# Substitutions in a minibinder against glutathione S-transferase F12

The target is glutathione S-transferase F12.

Target sequence: MVVKLYGQVTAACPQRVLLCFLEKGIEFEIIHIDLDTFEQKKPEHLLRQPFGQVPAIEDGDFKLFESRAIARYYATKFADQGTNLLGKSLEHRAIVDQWADVETYYFNVLAQPLVINLIIKPRLGEKCDVVLVEDLKVKLGVVLDIYNNRLSSNRFLAGEEFTMADLTHMPAMGYLMSITDINQMVKARGSFNRWWEEISDRPSWKKLMVLAGH

Starting binder sequence: SEEFRRFIERYIRIFLRRLEYLEIEVDDEVLEEFIEDLRKAKNEDEFDEVRDKYHDALIEDVEKYDLDI

Modelled complex:
């Protein structure tokens, strides 16, 4: 019996779970939920994810939503195979948790509205909030400087090994790098750019890009 | 341009799928006028003007949910 992931392969949150599956060598089945038509808001999906979002998983009788929680669950369940995403010691795990929380509360809160305004809204014919976008770019620059300093003395965010702390950034980063101004901001930060080049060169990311139609 | 024309037709296709999927009932004549106006739009500014014209009648109902990435 393979885990079923309800979502859309191009969507960032489902991709976070898929990266975990690919890093761990976990078999999965994708059940497509069409975000363009708001299928995630239909009653049958609200039983899986009460906030009307993706992803959600079904693993036999076990059900879970929130992509970051799902990824941690499978990284723990399959701790004995594939990439060690959680760290080895209590202290290492605490640093992984710290930078995963930084992703949620400092990085994603800027990345998500930038991708919505600069990629999703134009694709759907909706107007970009130009004032917000410029404010978000300024704030992103500050966050990237903090990351660049961290990565100037650490190979990855939580030390010398790729972990959940790095993985959680990758779907939004993939979108961000397609935005010309933001790509330039990243490339101006040598340690951050080296980090992104290294993690985006992983087989898991390359496989995900193929699955997403890239 | 050819790129803008493809965008307009994709927009119309997604809009119609949303009406069906969300089970929104609209006046057939209003919908036909909206689609005709969209197809006459030559650029982004004219496209935005059409959307503004039909905001209360059509757009508000179809765009009621926040977008996600």
């Amino acid at each position: 019996m393979v885990v079923k992931l309800y979502g859309q392969v191009t969507a960032a949150c489902p991709q976070r779970v898929l990266l975990c599956f690919l890093e761990k060598g976990i078999e999965f089945e994708i059940i497509h939920i069409d975000l363009d038509t708001f299928e995630q808001k239909k009653p049958e999906h609200l039983l899986r994810q009460p906030f009307g979002q993706v992803p959600a998983i079904e693993d036999g009788d076990f059900k879970l939503f929130e992509s970051r929680a799902i990824a941690r669950y499978y990284a723990t369940k399959f701790a004995d195979q594939g990439t060690n995403l959680l760290g080895k010691s209590l202290e290492h795990r605490a640093i992984v948790d710290q930078w995963a929380d930084v992703e949620t509360y400092y990085f994603n809160v800027l990345a998500q509205p930038l991708v919505i305004n600069l990629i999703i809204k134009p694709r759907l014919g909706e107007k970009c909030d130009v004032v917000l976008v410029e404010d978000l770019k300024v704030k992103l620059g500050v966050v990237l400087d903090i990351y660049n300093n961290r990565l100037s003395s650490n190979r990855f965010l939580a030390g010398e090994e790729f972990t959940m702390a790095d993985l959680t950034h990758m779907p939004a980063m993939g979108y961000l790098m397609s935005i010309t101004d933001i790509n330039q901001m990243v490339k101006a930060r040598g340690s951050f750019n080296r980090w992104w080049e290294e993690i985006s060169d992983r087989p898991s990311w390359k496989k995900l890009m193929v699955l997403a139609g890239h | 341009s050819e790129e803008f024309r493809r965008f307009i037709e994709r927009y119309i296709r997604i809009f119609l799928r949303r009406l069906e999927y969300l089970e929104i009932e609209v006046d057939d004549e209003v919908l036909e006028e909206f689609i005709e106006d969209l197809r006459k739009a030559k650029n982004e500014d004219e496209f935005d003007e059409v959307r503004d014209k039909y905001h209360d009648a059509l757009i508000e109902d179809v765009e009621k949910y926040d977008l996600d990435i």

All structures and binding effects described here are computed predictions; none has been measured.

## 1. p.Glu63Arg and p.Asp68Glu

Do p.Glu63Arg and p.Asp68Glu together raise the starting binder's predicted binding? They don't; they lower it sharply, so the starting binder remains the parent sequence.

Binder Glu63, in helix 3, lies against the target's like-charged Glu126, while loop residue Asp68 only grazes target Gln53 and Ile120. Reversing the charge at 63 looks attractive, yet the mutant has no reliable bound structure. The contacts don't explain the loss, and neither substitution can be blamed alone.

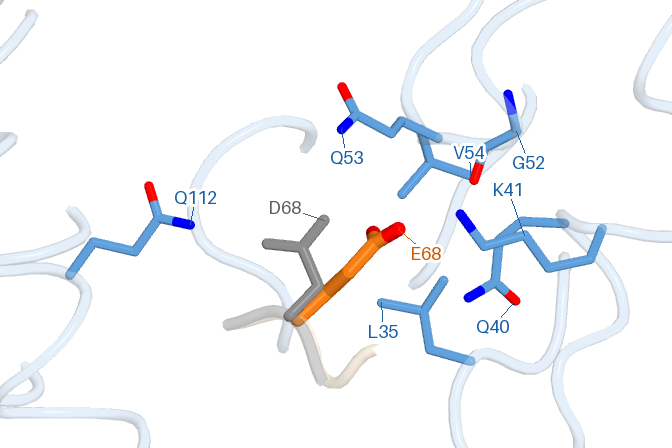
Binder p.Asp68Glu, with the old side chain in gray, the new in orange, and target residues including Gln40, Gln53 and Val54 in blue. Each close-up shows one of several predicted models, with close polar atoms joined by dashes; the text counts only contacts that most of the models share.

## 2. p.Arg51Val

Is p.Arg51Val predicted to strengthen or weaken binding? It is predicted to weaken it greatly, and is set aside.

From helix 3, binder Arg51 hydrogen-bonds to the backbone of target Gly125. Valine's short, nonpolar side chain cannot do this and also suits helices less well. Either change may be why the mutant cannot be placed with confidence.

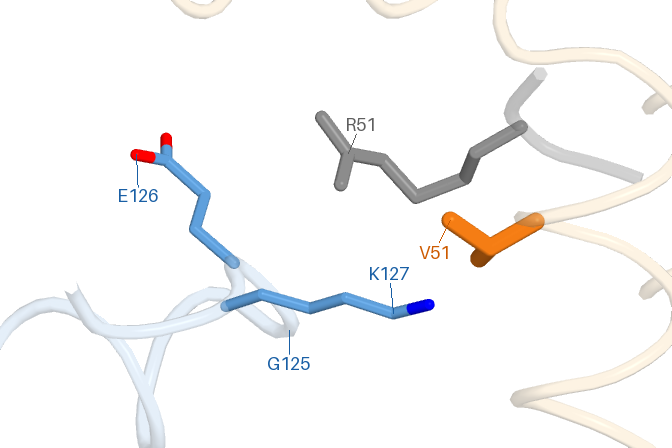
Binder p.Arg51Val beside target Gly125, Glu126 and Lys127.

## 3. p.Asp66Tyr

How does p.Asp66Tyr affect the computed thermodynamic favourability of binding? It goes down, and the parent sequence stands.

Asp66, in the binder's terminal loop, only brushes target Phe38. Tyrosine could in principle stack with that ring, but no dependable pose emerges. So marginal a contact leaves the decline unexplained.

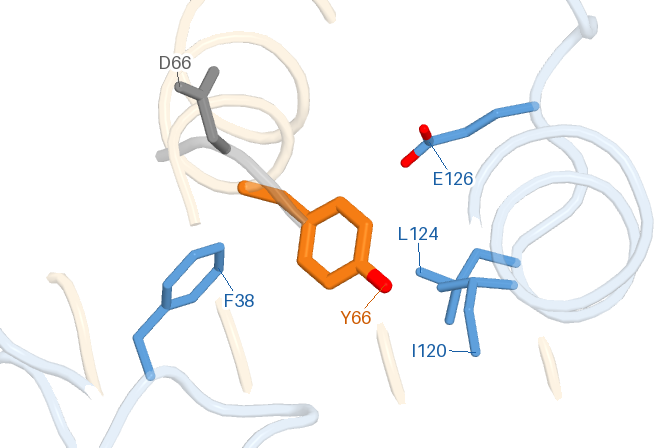
Binder p.Asp66Tyr with target Phe38, Ile120, Leu124 and Glu126.

## 4. p.Phe7Tyr and p.Leu67Phe

Would you expect p.Phe7Tyr with p.Leu67Phe to raise binding? The pair lowers predicted binding steeply, and neither substitution is kept.

Binder Phe7, in helix 1, rests on target Gly125, and loop residue Leu67 nestles among target Ile116, Ile120, Lys121 and Leu124. A rigid ring might crowd that patch, or the added hydroxyl at 7 might fit poorly. With the mutant's placement uncertain, these possibilities cannot be separated.

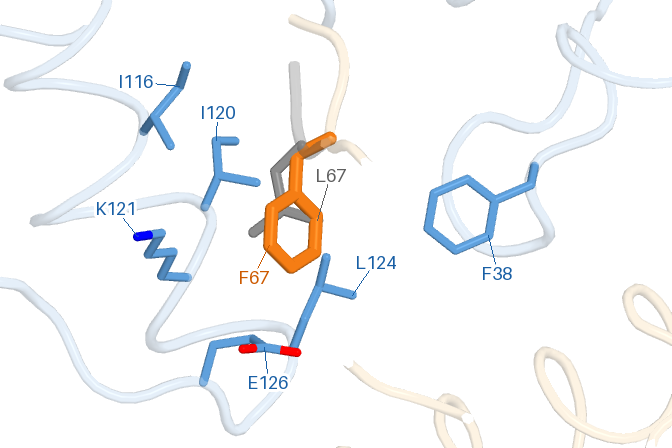
Binder p.Leu67Phe among target Phe38, Ile116, Ile120, Lys121 and Leu124.

## 5. p.Ile69Phe

Is the p.Ile69Phe mutant predicted to bind more strongly or more weakly? More strongly, and it becomes the parent sequence.

Ile69, the binder's last residue, makes a backbone-to-backbone hydrogen bond with target Ala12 and sits against Ala12, Gln112, Val115 and Ile116. Phenylalanine keeps all of this and also reaches target Ile120 and Tyr175, probably filling this largely hydrophobic pocket better. Elsewhere, binder Leu67 gains contact with target Glu126, while binder Tyr21 loses its backbone hydrogen bond to target Lys42.

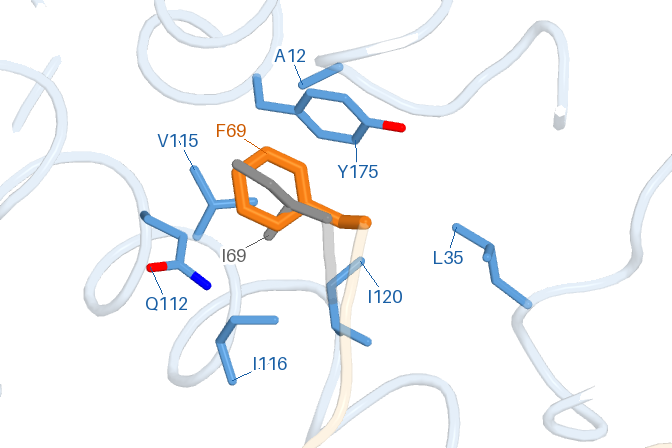
Binder p.Ile69Phe with target Ala12, Val115, Ile116, Ile120 and Tyr175.

## 6. p.Phe7Trp

What does p.Phe7Trp do to the predicted favourability of binding? It goes down, so Phe7 stays.

Either ring at this helix 1 position lies on target Gly125, so tryptophan's extra bulk finds no new partner. Binder Asp68 even gains a hydrogen bond to target Gln40. The contacts do not account for the drop.

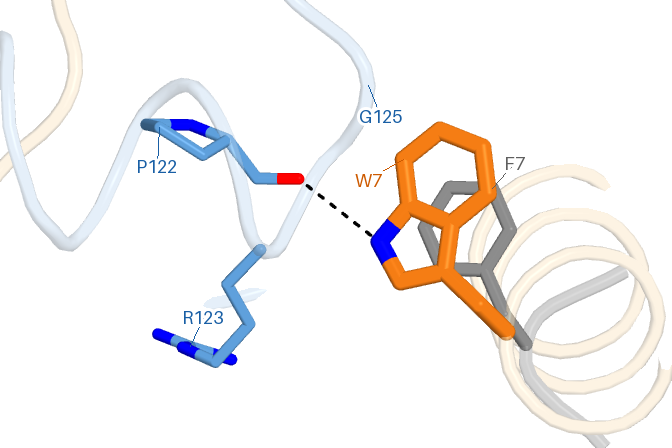
Binder p.Phe7Trp near target Pro122, Arg123 and Gly125.

## 7. p.Arg10Gln and p.Asp68Glu

Does combining p.Arg10Gln with p.Asp68Glu raise modelled binding? It does, and both enter the parent sequence.

In helix 1, binder Arg10 hydrogen-bonds to the backbone of target Arg123, whereas Gln10 has no lasting contact. In the binder's loop, Asp68 only skims the surface, but Glu68 settles against target Leu35 and Gln53 and hydrogen-bonds to Gln40 and the Val54 backbone. Glutamate's extra methylene plausibly brings the carboxylate within reach, although the pairing prevents crediting it alone.

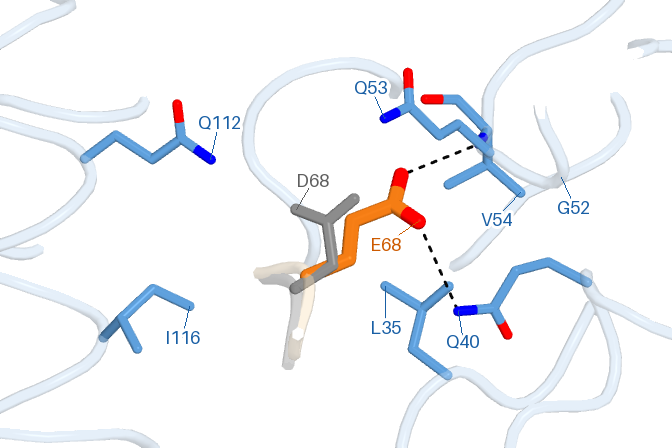
Binder p.Asp68Glu with target Leu35, Gln40, Gln53 and Val54.

## 8. p.Tyr21Asn

Is p.Tyr21Asn expected to strengthen or weaken binding? It is predicted to weaken it severely, leaving the parent sequence unchanged.

Binder Tyr21, in helix 1, lies across target Thr37, Glu39 and Lys42. With the much smaller asparagine, no trustworthy complex is obtained. In this sequence, which carries Gln10 and Arg17, the ring's packing appears hard to spare.

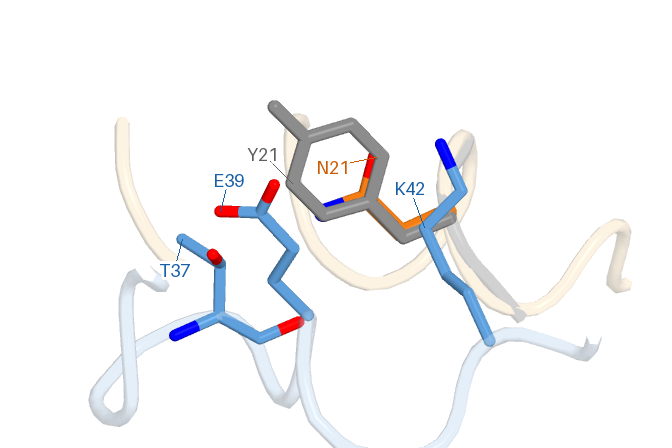
Binder p.Tyr21Asn laid onto the parent's pose, beside target Thr37, Glu39 and Lys42.

## 9. p.Arg17Lys

How is the computed favourability of binding affected by p.Arg17Lys? It goes up, and Lys17 is carried forward.

At this helix 1 position, both side chains are positively charged and both touch target Thr37. Meanwhile, target Glu126 loses its salt bridge with binder Arg18 and its contact with binder Leu67. Nothing in these changes explains the gain.

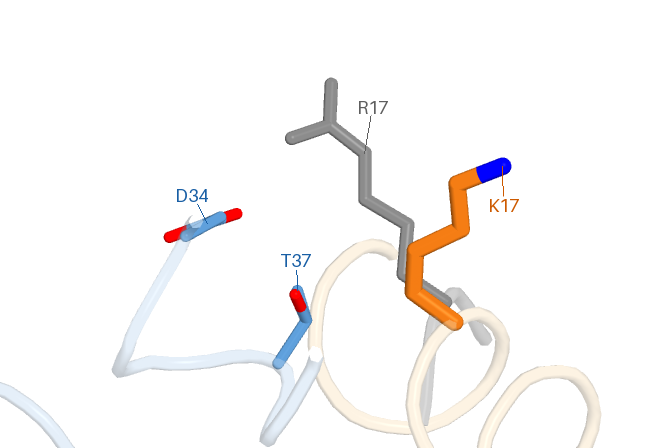
Binder p.Arg17Lys near target Asp34 and Thr37.

## 10. p.Gln10Arg and p.Tyr21Asn

Do p.Gln10Arg and p.Tyr21Asn together raise predicted binding? They do, and this mutant becomes the parent sequence.

Where Gln10 has no steady partner, binder Arg10 forms a salt bridge with target Asp36 and regains the hydrogen bond to the Arg123 backbone. Binder Asn21 trades tyrosine's broad packing for hydrogen bonds to the side chain and backbone of target Thr37, while still touching Lys42. Binder Arg18 recovers its salt bridge with target Glu126, and binder Tyr65 leaves target Lys41.

The same asparagine fares badly in mutant 8. Its value therefore seems to depend on other helix 1 residues, here Arg10 and Lys17.

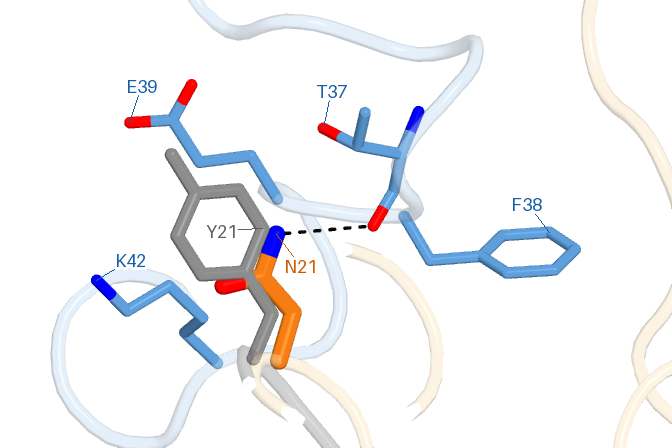
Binder p.Tyr21Asn with target Thr37, Phe38, Glu39 and Lys42.

## 11. p.Arg18Ile

Does p.Arg18Ile strengthen or weaken modelled binding? It weakens it greatly, so Arg18 is retained.

From helix 1, binder Arg18 links two target loops, hydrogen-bonding to the Asp36 backbone and pairing with the charge of Glu126. Isoleucine preserves only its packing against target Thr37 and Phe38. Binder Phe7 also loses target Gly125, and binder Ile14 loses target Asp36 and Thr37, suggesting that arginine's polar tip helps seat the whole helix.

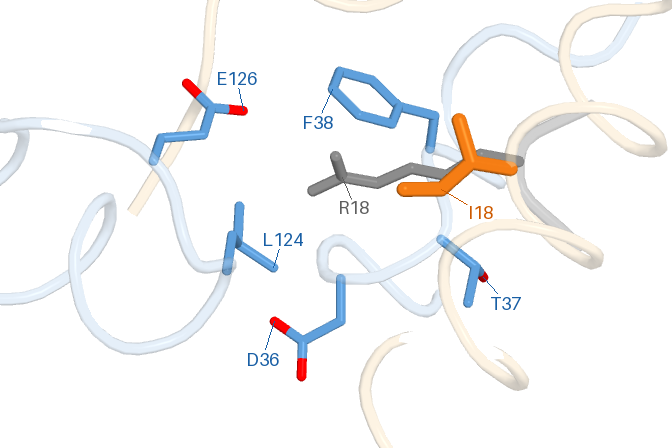
Binder p.Arg18Ile with target Asp36, Thr37, Phe38 and Glu126.

## 12. p.Phe47Leu

How does the predicted thermodynamic favourability of binding respond to p.Phe47Leu? It is essentially unaffected, and the parent sequence keeps Phe47.

Binder Phe47, in helix 3, rests on target Gly125, which leucine scarcely reaches. Binder Arg10 also loses its hydrogen bond to target Arg123. However, binder Arg51, Tyr65 and Phe69 gain contact with target Glu126, Lys41 and Ala172, respectively, which may compensate.

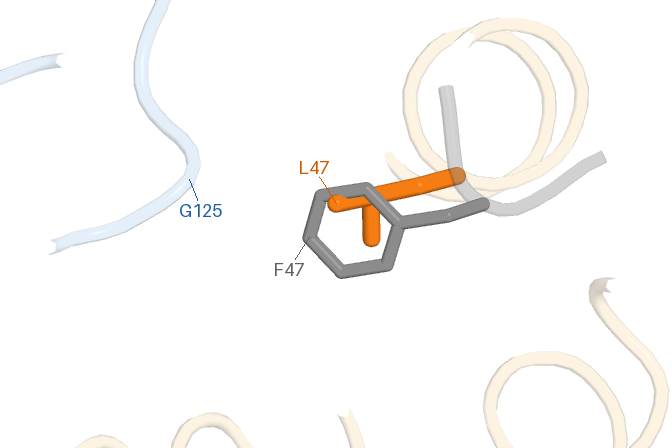
Binder p.Phe47Leu beside target Gly125.

## 13. p.Arg18Met and p.Glu68Gln

Does p.Arg18Met with p.Glu68Gln raise computed binding? It doesn't; it lowers it by a wide margin, and both are dropped.

Binder Met18 lies against target Thr37, Phe38 and Leu124 but lacks arginine's bonds to Asp36 and Glu126. Binder Gln68 keeps glutamate's packing and its hydrogen bond to target Val54, but loses the one to Gln40. Binder Phe7 and Ile14 part from target Gly125 and Asp36, respectively. The resemblance to mutant 11 suggests that losing arginine contributes, though removing either charge could matter.

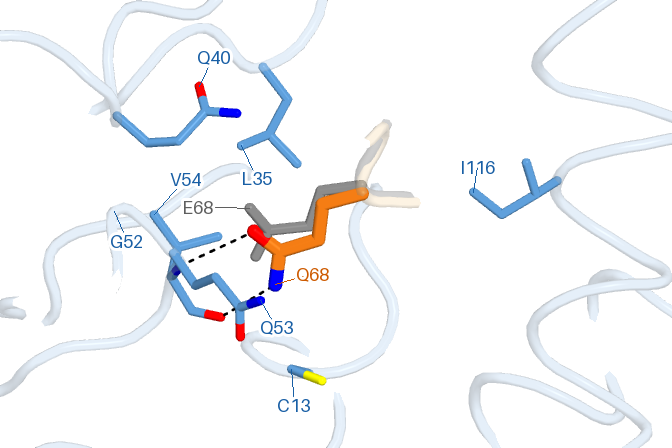
Binder p.Glu68Gln with target Leu35, Gln40, Gln53 and Val54.

## 14. p.Asn21Trp and p.Glu68Leu

Are p.Asn21Trp and p.Glu68Leu together predicted to strengthen or weaken binding? They are predicted to weaken it drastically, and the parent sequence stands.

Bulky tryptophan is unlikely to reproduce binder Asn21's hydrogen bonds to target Thr37, and leucine's side chain cannot make binder Glu68's bonds to target Gln40 and Val54. Both sites plausibly need well-placed polar groups here, but no reliable pose is available to check this.

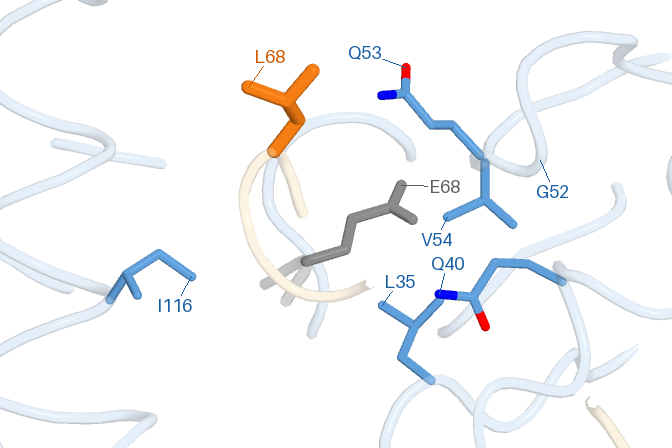
Binder p.Glu68Leu laid onto the parent's pose, near target Leu35, Gln40, Gln53 and Val54.

## 15. p.Leu22Ser

What happens to the modelled favourability of binding with p.Leu22Ser? It falls sharply, so Leu22 stays.

Binder Leu22, in helix 1, presses against target Phe38 and Lys41, whereas small, polar serine holds no steady contact. Binder Leu67 also loses target Phe38, and binder Ile14 loses target Thr37, although binder Tyr65 picks up target Lys41. Leu22 probably helps hold a hydrophobic cluster around the target's Phe38.

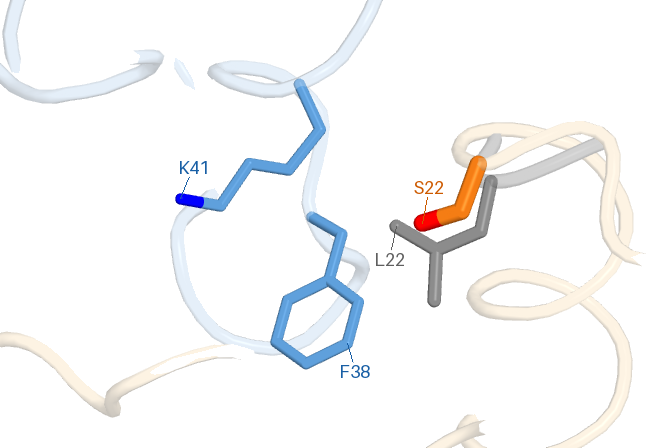
Binder p.Leu22Ser beside target Phe38 and Lys41.

## What this target wants from a binder

The best design overall is mutant 10, predicted to bind far better than the start, with a confidently modelled interface. It carries p.Arg17Lys, p.Tyr21Asn, p.Asp68Glu and p.Ile69Phe.

Final binder sequence: SEEFRRFIERYIRIFLKRLENLEIEVDDEVLEEFIEDLRKAKNEDEFDEVRDKYHDALIEDVEKYDLEF

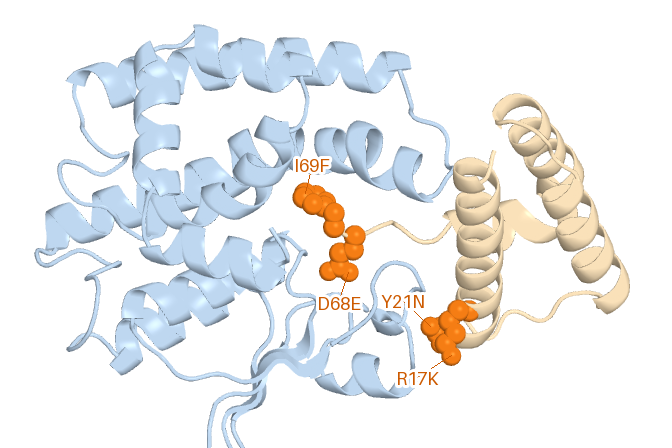
The final complex, with the target in pale blue, the binder in pale orange and side chains that differ from the start as orange spheres.

In the binder's terminal loop, the predictions favour phenylalanine at 69 for the pocket lined by target Ala12, Ile116 and Tyr175. Beside it, the best design has glutamate at 68, reaching target Gln40 and Val54, and leucine at 67, against target Phe38, Ile120 and Leu124.

Along the binder's helices, they favour arginines at 18 and 51 that bond to exposed target backbone, leucine at 22 against target Phe38, phenylalanine at 7 and lysine at 17. Asn21 is favoured alongside Arg10 and Lys17, but not alongside Gln10 and Arg17. Position 47 accepts phenylalanine or leucine.

The predictions argue against making Arg18 or Arg51 nonpolar, shrinking Leu22 to serine, or placing tryptophan at 7 or tyrosine at 66. Arg63, Phe67, Tyr7, Trp21 and uncharged residues at 68 also warrant caution, though each appears only in a double mutant.